# Minibinder design against a gammaproteobacterial thioredoxin

The binder covers a surface made of loops and short stretches of helix, where an exposed tryptophan lies beside a patch rich in arginine and lysine. The target is a thiol reductase thioredoxin from Gammaproteobacteria, and the binder is a 75-residue design that meets it with two helices. Structures and effects on binding all come from prediction, so they are plausible estimates and not measurements.

Target sequence: MTTGYPDFNPDYRDDAPTIVDVEAWAGYAILEFGASWCGHCLSAEPVIKNVLVDHPQLPHIRIADGRGKKLGRLFRVKLWPTLILLKDGQEIMRLVRPTRIAEVSDLLAVI

Starting binder: QEEEEELEEDLYLLEKMRDSFLFALRLLEELIDSGASAEEIAAAVRFIMRMLKQMFLEMQEFLEELEEEAEEEQQ

Here is the predicted structure of the unmutated complex.
């Protein structure tokens, strides 16, 4: 029996890329900031996944954010989850606490 | 200015913990109001327990950092 609740949200990585690494990336990518214990992140996960399964070539990096986390501070993350769309290492758009598939689809429409 | 930045980081973490705690309470309320089965409620409780354990690990790291700062100030 499945309850619809994830056991654990293991995809938020503590070993974030450095800002230098990010700025050197080519092409489009999504950074998702949050934490494994974040309720809103868990609520948004199926919405985000629903859209991203149609973009398998788009890198999607889930990064743990919190106190003293440099990458989240550099991107001025305020709420979780925050999705940041990058082009050639530069932020071109962001989406905060998505609740609807259309919001995530709209984020990717500029690709 | 450095003290203000540290306070902002502390508040940032505490706010996120508060938000997630309230989310968990809301989830349990919704399950009770919807008449969820005992199995569904047990699964939600297990999920919330794991979430709270992760939050306590973050809190432990936070408290350790505060203790180190307090010890340095006493020197």
């Amino acid at each position: 029996m499945t309850t619809g609740y994830p056991d654990f949200n293991p995809d938020y990585r503590d070993d974030a890329p450095t800002i230098v690494d990010v700025e050197a990336w080519a092409g489009y990518a999504i950074l998702e900031f949050g934490a494994s214990w974040c309720g809103h992140c868990l609520s948004a996960e199926p919405v985000i996944k629903n859209v991203l399964v149609d973009h398998p070539q788009l890198p999607h990096i889930r990064i743990a954010d919190g106190r003293g986390k440099k990458l989240g501070r550099l991107f001025r993350v305020k709420l979780w989850p925050t999705l940041i769309l990058l082009k050639d290492g530069q932020e071109i758009m962001r989406l905060v606490r998505p609740t609807r598939i259309a919001e995530v689809s709209d984020l990717l429409a500029v690709i | 200015q450095e003290e203000e930045e540290e306070l902002e980081e502390d508040l940032y973490l505490l706010e996120k913990m508060r938000d997630s705690f309230l989310f968990a309470l809301r989830l349990l309320e919704e399950l009770i109001d919807s008449g969820a089965s005992a199995e569904e409620i047990a699964a939600a409780v297990r999920f919330i327990m794991r979430m709270l354990k992760q939050m306590f690990l973050e809190m432990q790291e936070f408290l350790e950092e505060l203790e180190e700062e307090a010890e340095e100030e006493q020197q």

Each candidate is built on the reference, meaning the best design so far, and compared with it. Mutations are always in the binder, and target residues are marked as such.

## 1. L27N/R50K

L27, on the first helix, rests against target Y5, while R50, on the second, has no lasting contact. The L27N/R50K variant's predicted affinity is far lower than that of the starting design, which remains the reference.

No reliable bound structure emerges. Since R50K conserves the charge of an idle residue, the likelier cause is a polar asparagine replacing leucine beside an aromatic ring.

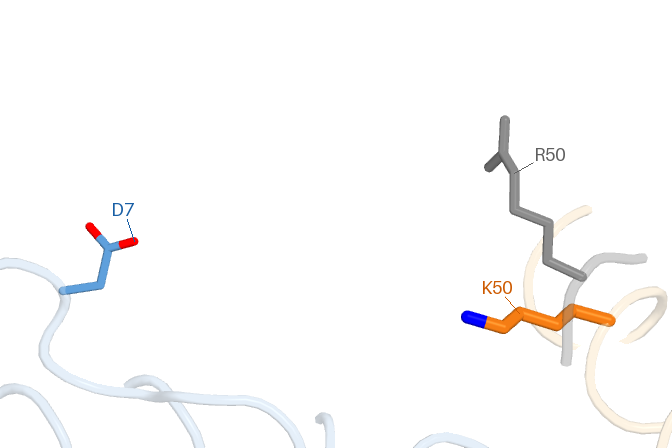
R50K near target D7, with the old side chain gray, the new one orange and target residues blue. Here and below, any dashes link polar atoms that lie close in one sampled model; only those that persist from model to model count as bonds in the text.

## 2. L13A/K16R

L13 touches target W37 and R67. K16 lies along target W37, L79 and W80 and hydrogen-bonds to the backbone of target K78. For L13A/K16R, predicted binding moves downward, and the reference stays.

The binder's placement is uncertain. Alanine may leave a gap beside the tryptophan, or arginine's broad tip may fit poorly where lysine reaches the backbone.

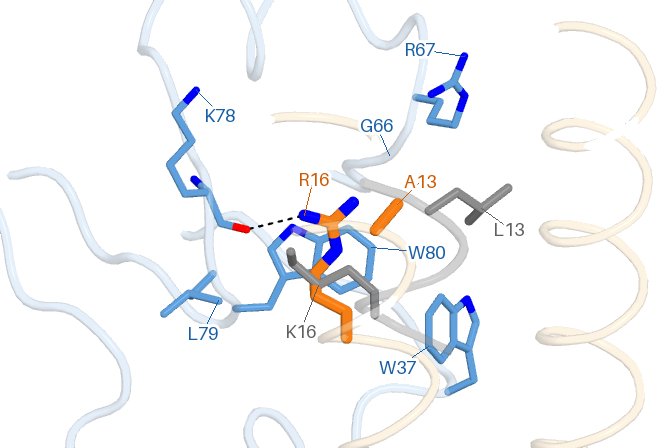
K16R and L13A among target W37, R67, K78, L79 and W80.

## 3. Y12F/S20E/R50P

Y12 hydrogen-bonds to target D65, R73, W80 and the V77 backbone. S20 bonds to the backbone of target W37 and G39, and R50 has no steady partner. Y12F/S20E/R50P is predicted to bind about as tightly as the reference and is not carried forward.

F12 keeps most of the ring's packing without the hydrogen bonds. E20 bonds to target G39 and H40 and pairs with target R97, which loses its salt bridge to binder D19. P50 makes no contact. Gains and losses may cancel.

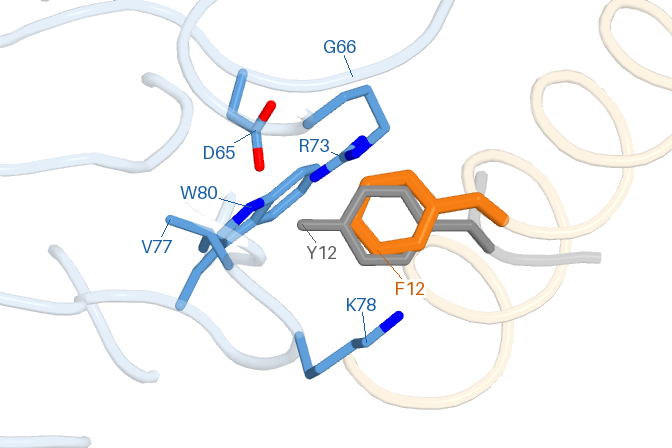
Y12F among target D65, G66, R73, V77, K78 and W80.

## 4. F23N/F62D

F23 covers target G39 and S43, and F62 leans on target R67. The F23N/F62D variant appears to have far lower predicted affinity than the reference, so both phenylalanines stay.

The complex cannot be modelled with confidence. Aspartate could in principle pair with arginine, but both mutations swap a broad ring for a small polar group, probably giving up too much buried surface.

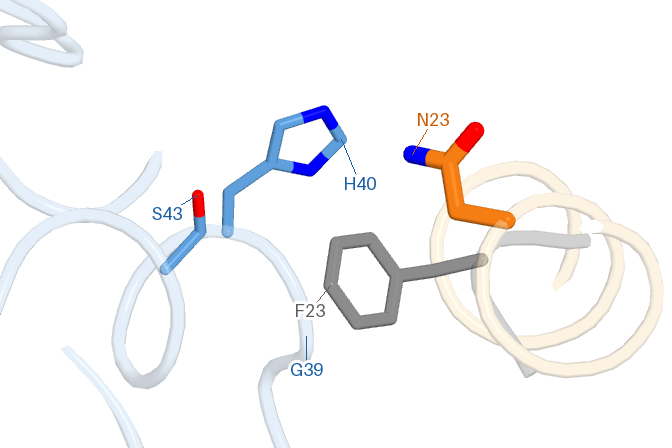
F23N beside target G39, H40 and S43.

## 5. E6N/E9D/R50Q

E9 forms a salt bridge with target R73 and a hydrogen bond to the target G68 backbone. Neither E6 nor R50 touches the target consistently. With E6N/E9D/R50Q, predicted binding goes up, and this candidate becomes the reference.

D9 pairs with both target R73 and K78, Q50 meets target F8, and Y12 now reaches target L79. N6 has no partner. The shorter acid may sit well between the basic side chains, and removing an arginine may help against a positively charged surface, though neither effect is isolated.

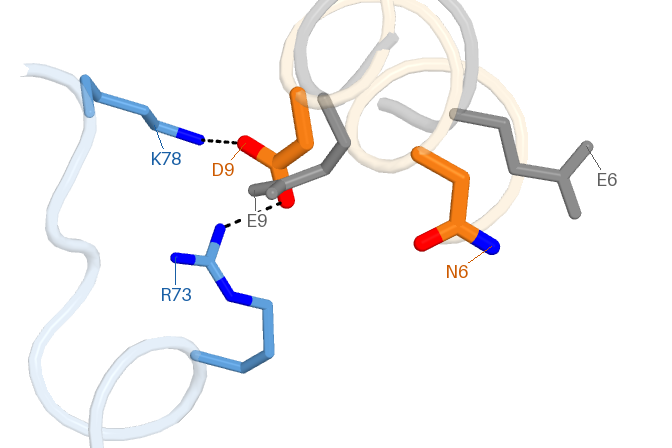
E9D and E6N with target R73 and K78.

## 6. D9K/E40Y/Q54M

D9 bridges target R73 and K78, E40 only grazes target Y5, and Q54 contacts target F8 and W37. D9K/E40Y/Q54M gives a far looser binder in the prediction, leaving the reference unchanged.

No dependable arrangement is found. Charge reversal is the obvious suspect, since lysine at position 9 would face positive groups that the aspartate attracts.

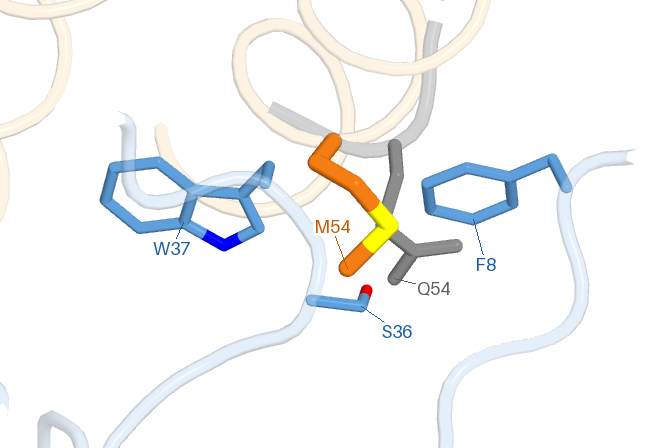
Q54M beside target F8, S36 and W37.

## 7. E40M/A44V/Q54Y

E40 and A44 lie by target Y5, the former only loosely, and Q54 sits against target F8 and W37. Computed affinity for E40M/A44V/Q54Y is far below that of the reference, and the mutations are dropped.

The binder has no well-defined position. Valine and tyrosine both add bulk at existing contacts and may crowd the target's aromatic rings.

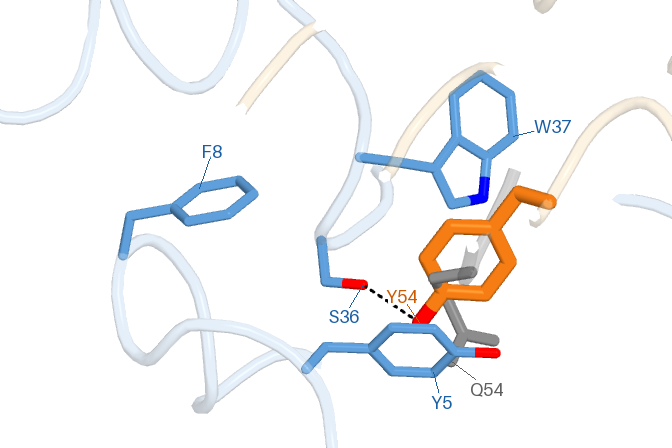
Q54Y with target Y5, F8, S36 and W37.

## 8. Y12F/Q50R/Q54E

In the reference, Y12 touches target K78 and L79, Q50 touches target F8, and Q54 touches target F8 and W37. The predicted direction for Y12F/Q50R/Q54E is downward, so the reference holds.

F12 settles among target D65, G66, R73, K78 and W80. Neither R50 nor E54 keeps hold of target F8, and D9 loses its salt bridges. Those losses may explain the decline better than the missing hydroxyl, since Y12F also appears in candidate 3, which holds level.

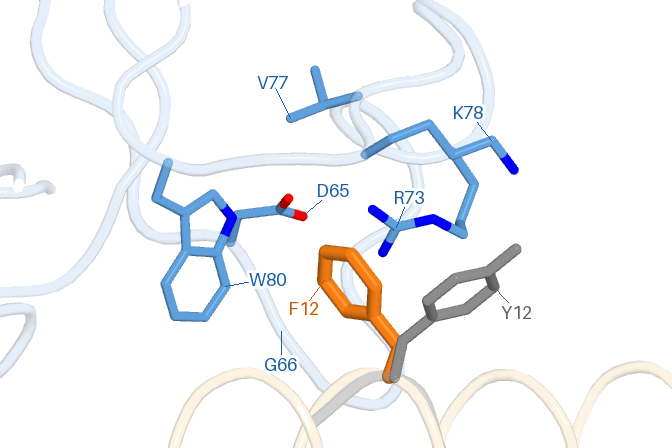
Y12F with target D65, G66, R73, V77, K78 and W80.

## 9. M17S/F23G

M17 lies against target W37, and F23 against target G39 and L42. M17S/F23G is modelled as a far looser binder than the reference and is set aside.

The prediction yields no trustworthy complex. Both mutations strip away nonpolar surface, and glycine also tends to destabilize helices. As in candidate 4, a steep fall accompanies loss of the ring at position 23.

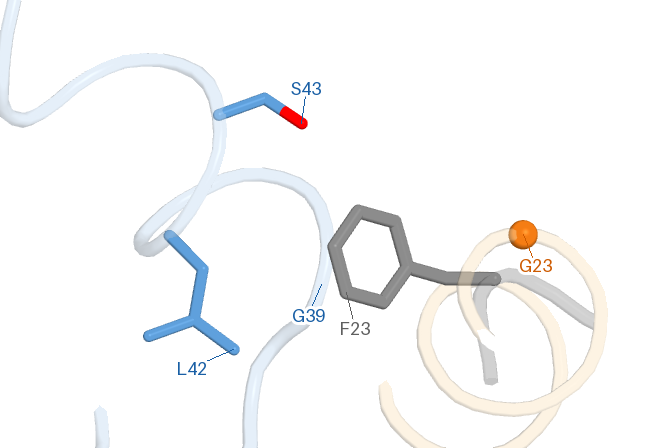
F23G beside target G39, L42 and S43.

## 10. Q54L/E58A/F62M

Along the second helix, Q54 meets target F8 and W37, E58 meets target W37, and F62 meets target R67. The Q54L/E58A/F62M variant's predicted affinity is about the same as that of the reference, which is kept.

L54 still touches target W37, but A58 and M62 have no stable contacts. The binder shifts, bringing D9 to target R67 and G68 and Y12 to target D65. The original side chains at 58 and 62 seem dispensable, perhaps because the first helix compensates.

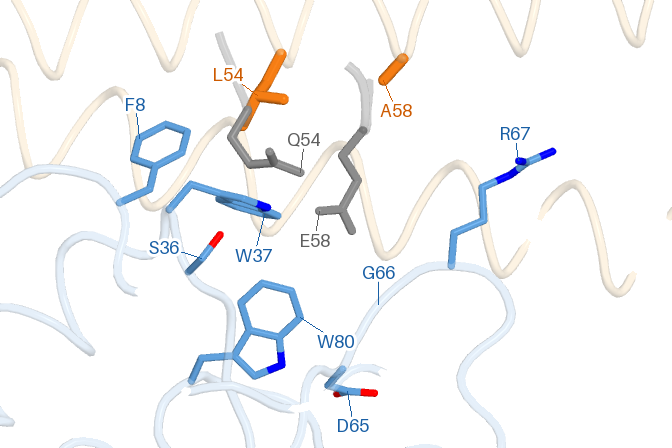
Q54L and E58A near target F8, W37, R67 and W80.

## 11. E15A/M17F/L27Q

E15 brushes target L79, M17 contacts target W37, and L27 contacts target Y5. For E15A/M17F/L27Q, computed binding declines, and the reference stands.

F17 stays on target W37, while A15 and Q27 lose touch with the target. The binder moves and D9 gives up its salt bridges. Together with candidate 1, this suggests that position 27 prefers a nonpolar residue, although the rigid ring at 17 could also drive the shift.

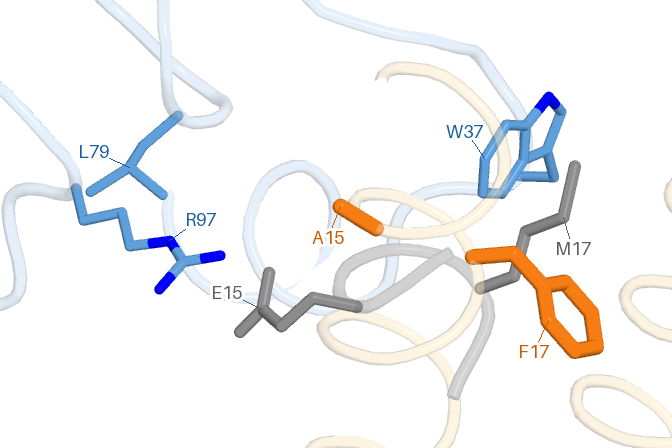
M17F and E15A with target W37, L79 and R97.

## 12. E8K/L13N/A43M

E8 is in faint contact with target K78, L13 rests on target W37, and A43 sits against target Y5. E8K/L13N/A43M is expected to bind far more loosely than the reference and goes no further.

The bound arrangement is unresolved. Lysine brings positive charge toward target K78, asparagine offers the tryptophan little nonpolar surface, and methionine may be too large. Any of these could contribute.

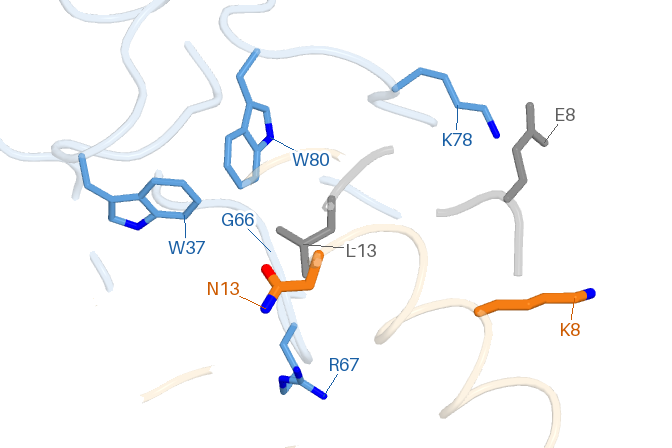
L13N and E8K near target W37, R67, K78 and W80.

## 13. F23W/E65G

F23 covers target G39 and L42, and E65 forms a salt bridge with target R67. The F23W/E65G variant has higher predicted affinity and takes over as the reference.

W23 lies over target G39 and H40 and hydrogen-bonds to the target G39 backbone and S43. G65 loses the salt bridge, while D9 trades target K78 for R67 and G68. Tryptophan is the likelier source of the gain, because it keeps an aromatic face and adds a hydrogen-bond donor.

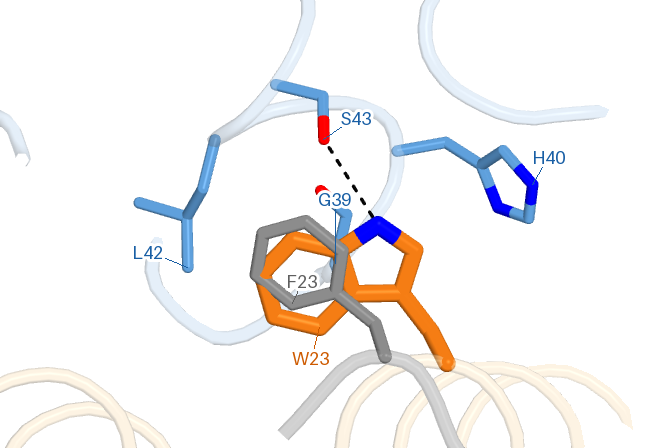
F23W with target G39, H40, L42 and S43.

## 14. E5D/F47M

E5 has no regular partner, whereas F47 touches target Y5, P6 and L42. With E5D/F47M, predicted binding rises, making this the new reference.

D5 also lacks a partner, and M47 touches only target L42. W23 gains contact with target L42 as A43 and A44 leave target Y5. Flexible methionine may let the tryptophan settle, but the contacts do not clearly explain the improvement.

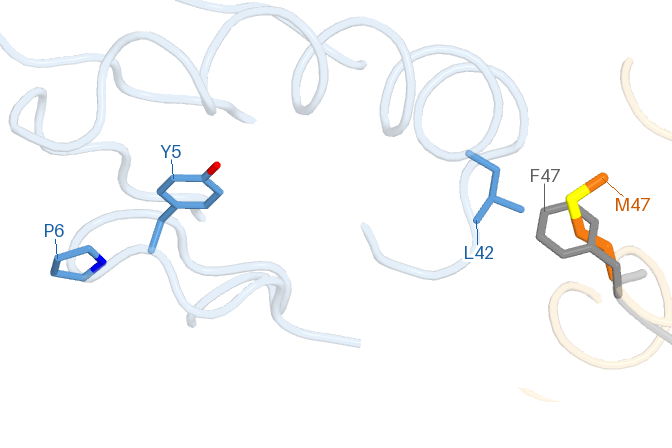
F47M with target Y5, P6 and L42.

## 15. L13T/K16N/F62M

L13 touches target W37 and R67, and F62 touches target R67. K16 runs past target W37, L79 and W80 and bonds to the target K78 backbone. L13T/K16N/F62M is predicted to be a tighter binder and replaces the reference.

T13 fits against target W37 and W80. N16 hydrogen-bonds to target R97 and the backbone of target K78 and W80, while M62 only skims target R67. Further along, E2 pairs with target K70 and R73, and D5 reaches target R73.

Asparagine's amide can both donate and accept hydrogen bonds, and it removes a positive charge near target R97. Threonine may supply compact packing that alanine and asparagine at 13 do not, though the mutations' shares cannot be separated.

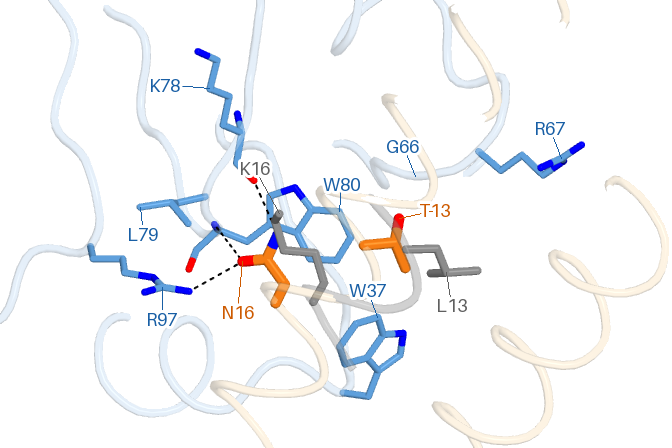
K16N and L13T among target W37, K78, L79, W80 and R97.

## 16. D5S/M51F

D5 now forms a salt bridge with target R73, and M51 contacts target W37 and L42. For D5S/M51F, predicted binding drops steeply, and the reference is retained.

S5 hardly reaches target R73, E2 loses its salt bridges, and N6 loses its hydrogen bond to that arginine. F51 keeps target W37 but exchanges target L42 for F8. The missing charge, a displacement caused by the ring, or both may loosen the start of the first helix.

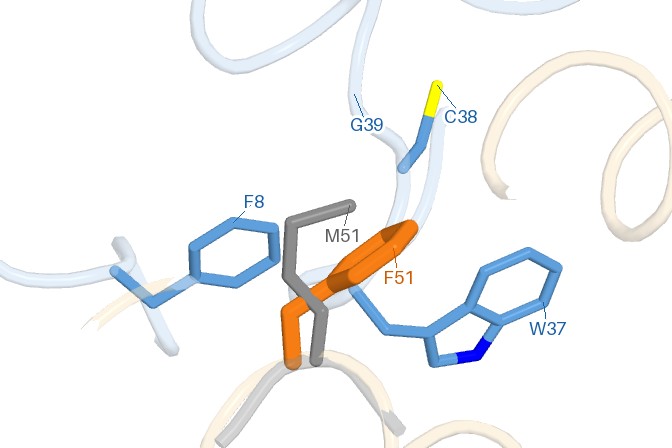
M51F with target F8, W37, C38 and G39.

## 17. D10W/T13I/E61T

D10 pairs with target R67, T13 lies against target W37 and W80, and E61 grazes target R67. D10W/T13I/E61T is a looser binder in the model, so the reference stays.

W10 and T61 find no lasting contact, and I13 moves from the tryptophans to target G66 and R67. E2 and D5 let go of target R73. Removing acids near target R67 probably costs attraction that the added nonpolar bulk does not repay.

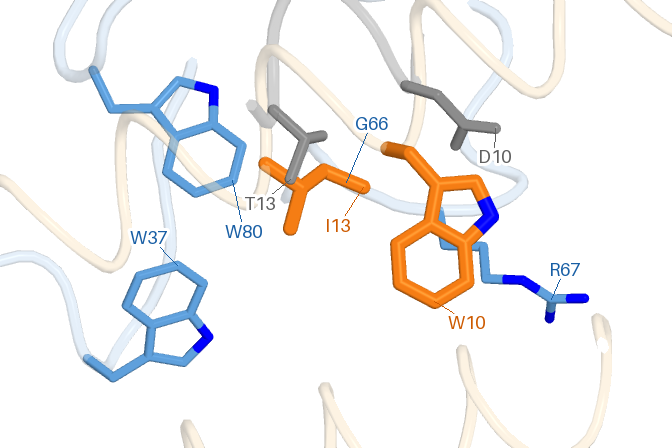
T13I and D10W with target W37, G66, R67 and W80.

## 18. N16A/D19L

N16 hydrogen-bonds to target R97 and the target K78 and W80 backbone, and D19 forms a salt bridge with target R97. The N16A/D19L variant's computed affinity is far lower than that of the reference, and neither mutation is kept.

A16 touches target W37 and W80, L19 touches target H40, and E2 again loses its salt bridges. Neither new side chain can hydrogen-bond, so the likely cost is the lost polar network around target R97.

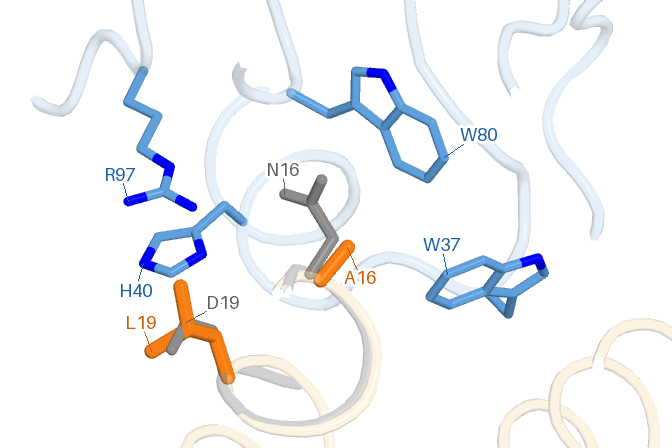
N16A and D19L with target W37, H40, W80 and R97.

## 19. M51L/M55L

Both methionines lie against target W37, and M51 also reaches target L42. With M51L/M55L, predicted binding falls sharply, leaving the reference in place.

Both leucines still touch target W37, but L51 misses target L42 and E2 parts from target K70 and R73. Branched leucine may follow this surface less well than long, flexible methionine. Phenylalanine at 51 also loses target L42, which fits that reading.

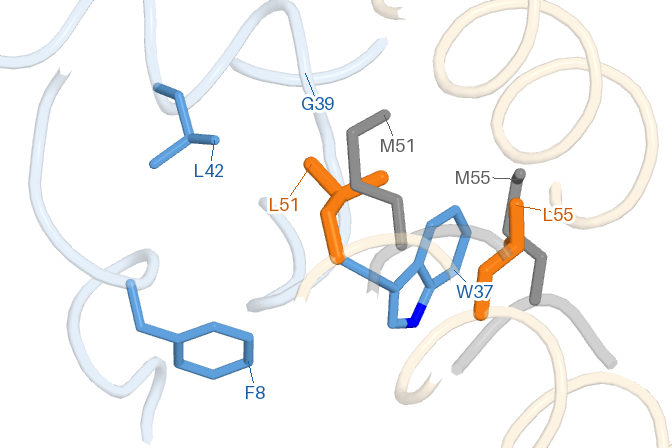
M51L and M55L with target F8, W37, G39 and L42.

## What the target wants

The best design is candidate 15, which is predicted to bind far better than the start, with a confidently modelled interface. It carries E5D/E6N/E9D/L13T/K16N/F23W/F47M/R50Q/F62M/E65G.

Final binder: QEEEDNLEDDLYTLENMRDSFLWALRLLEELIDSGASAEEIAAAVRMIMQMLKQMFLEMQEMLEGLEEEAEEEQQ

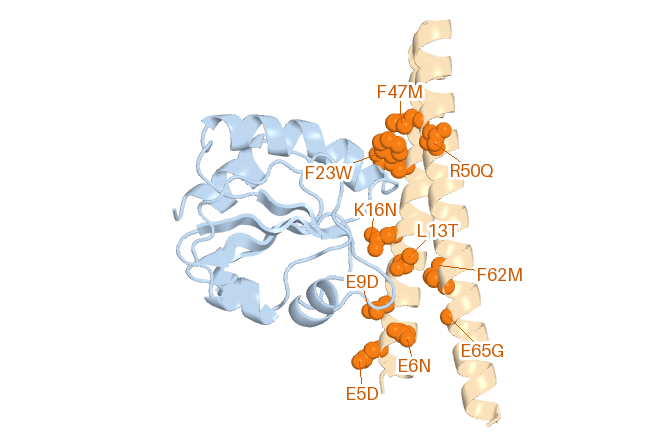
The whole final complex, with the target pale blue, the binder pale orange and side chains that differ from the start shown as orange spheres.

The predictions favor close packing around target W37, supplied by binder T13, M17, S20, Q54, M51 and M55. Compact threonine suits position 13, and flexible methionine suits 51 and 55. Position 23 appears to need an aromatic ring over target G39 and L42, preferably tryptophan, which also forms hydrogen bonds there.

They also favor acids facing the basic patch: binder E2, D5, D9, D10 and E69 pair with target R67, K70 or R73. Binder N16 and D19 provide polar partners for target R97, with N16 also bonding to the backbone of target K78 and W80. Positions 58, 62 and 65 seem more forgiving.

The changes to avoid, according to the predictions, are positive charge at 8 or 9, loss of the acids at 5 and 10, small residues at 23, polar residues at 27, nonpolar replacements at 16 and 19, and ringed or branched substitutes at 51. Every candidate combines mutations, so these preferences for individual positions remain inferences.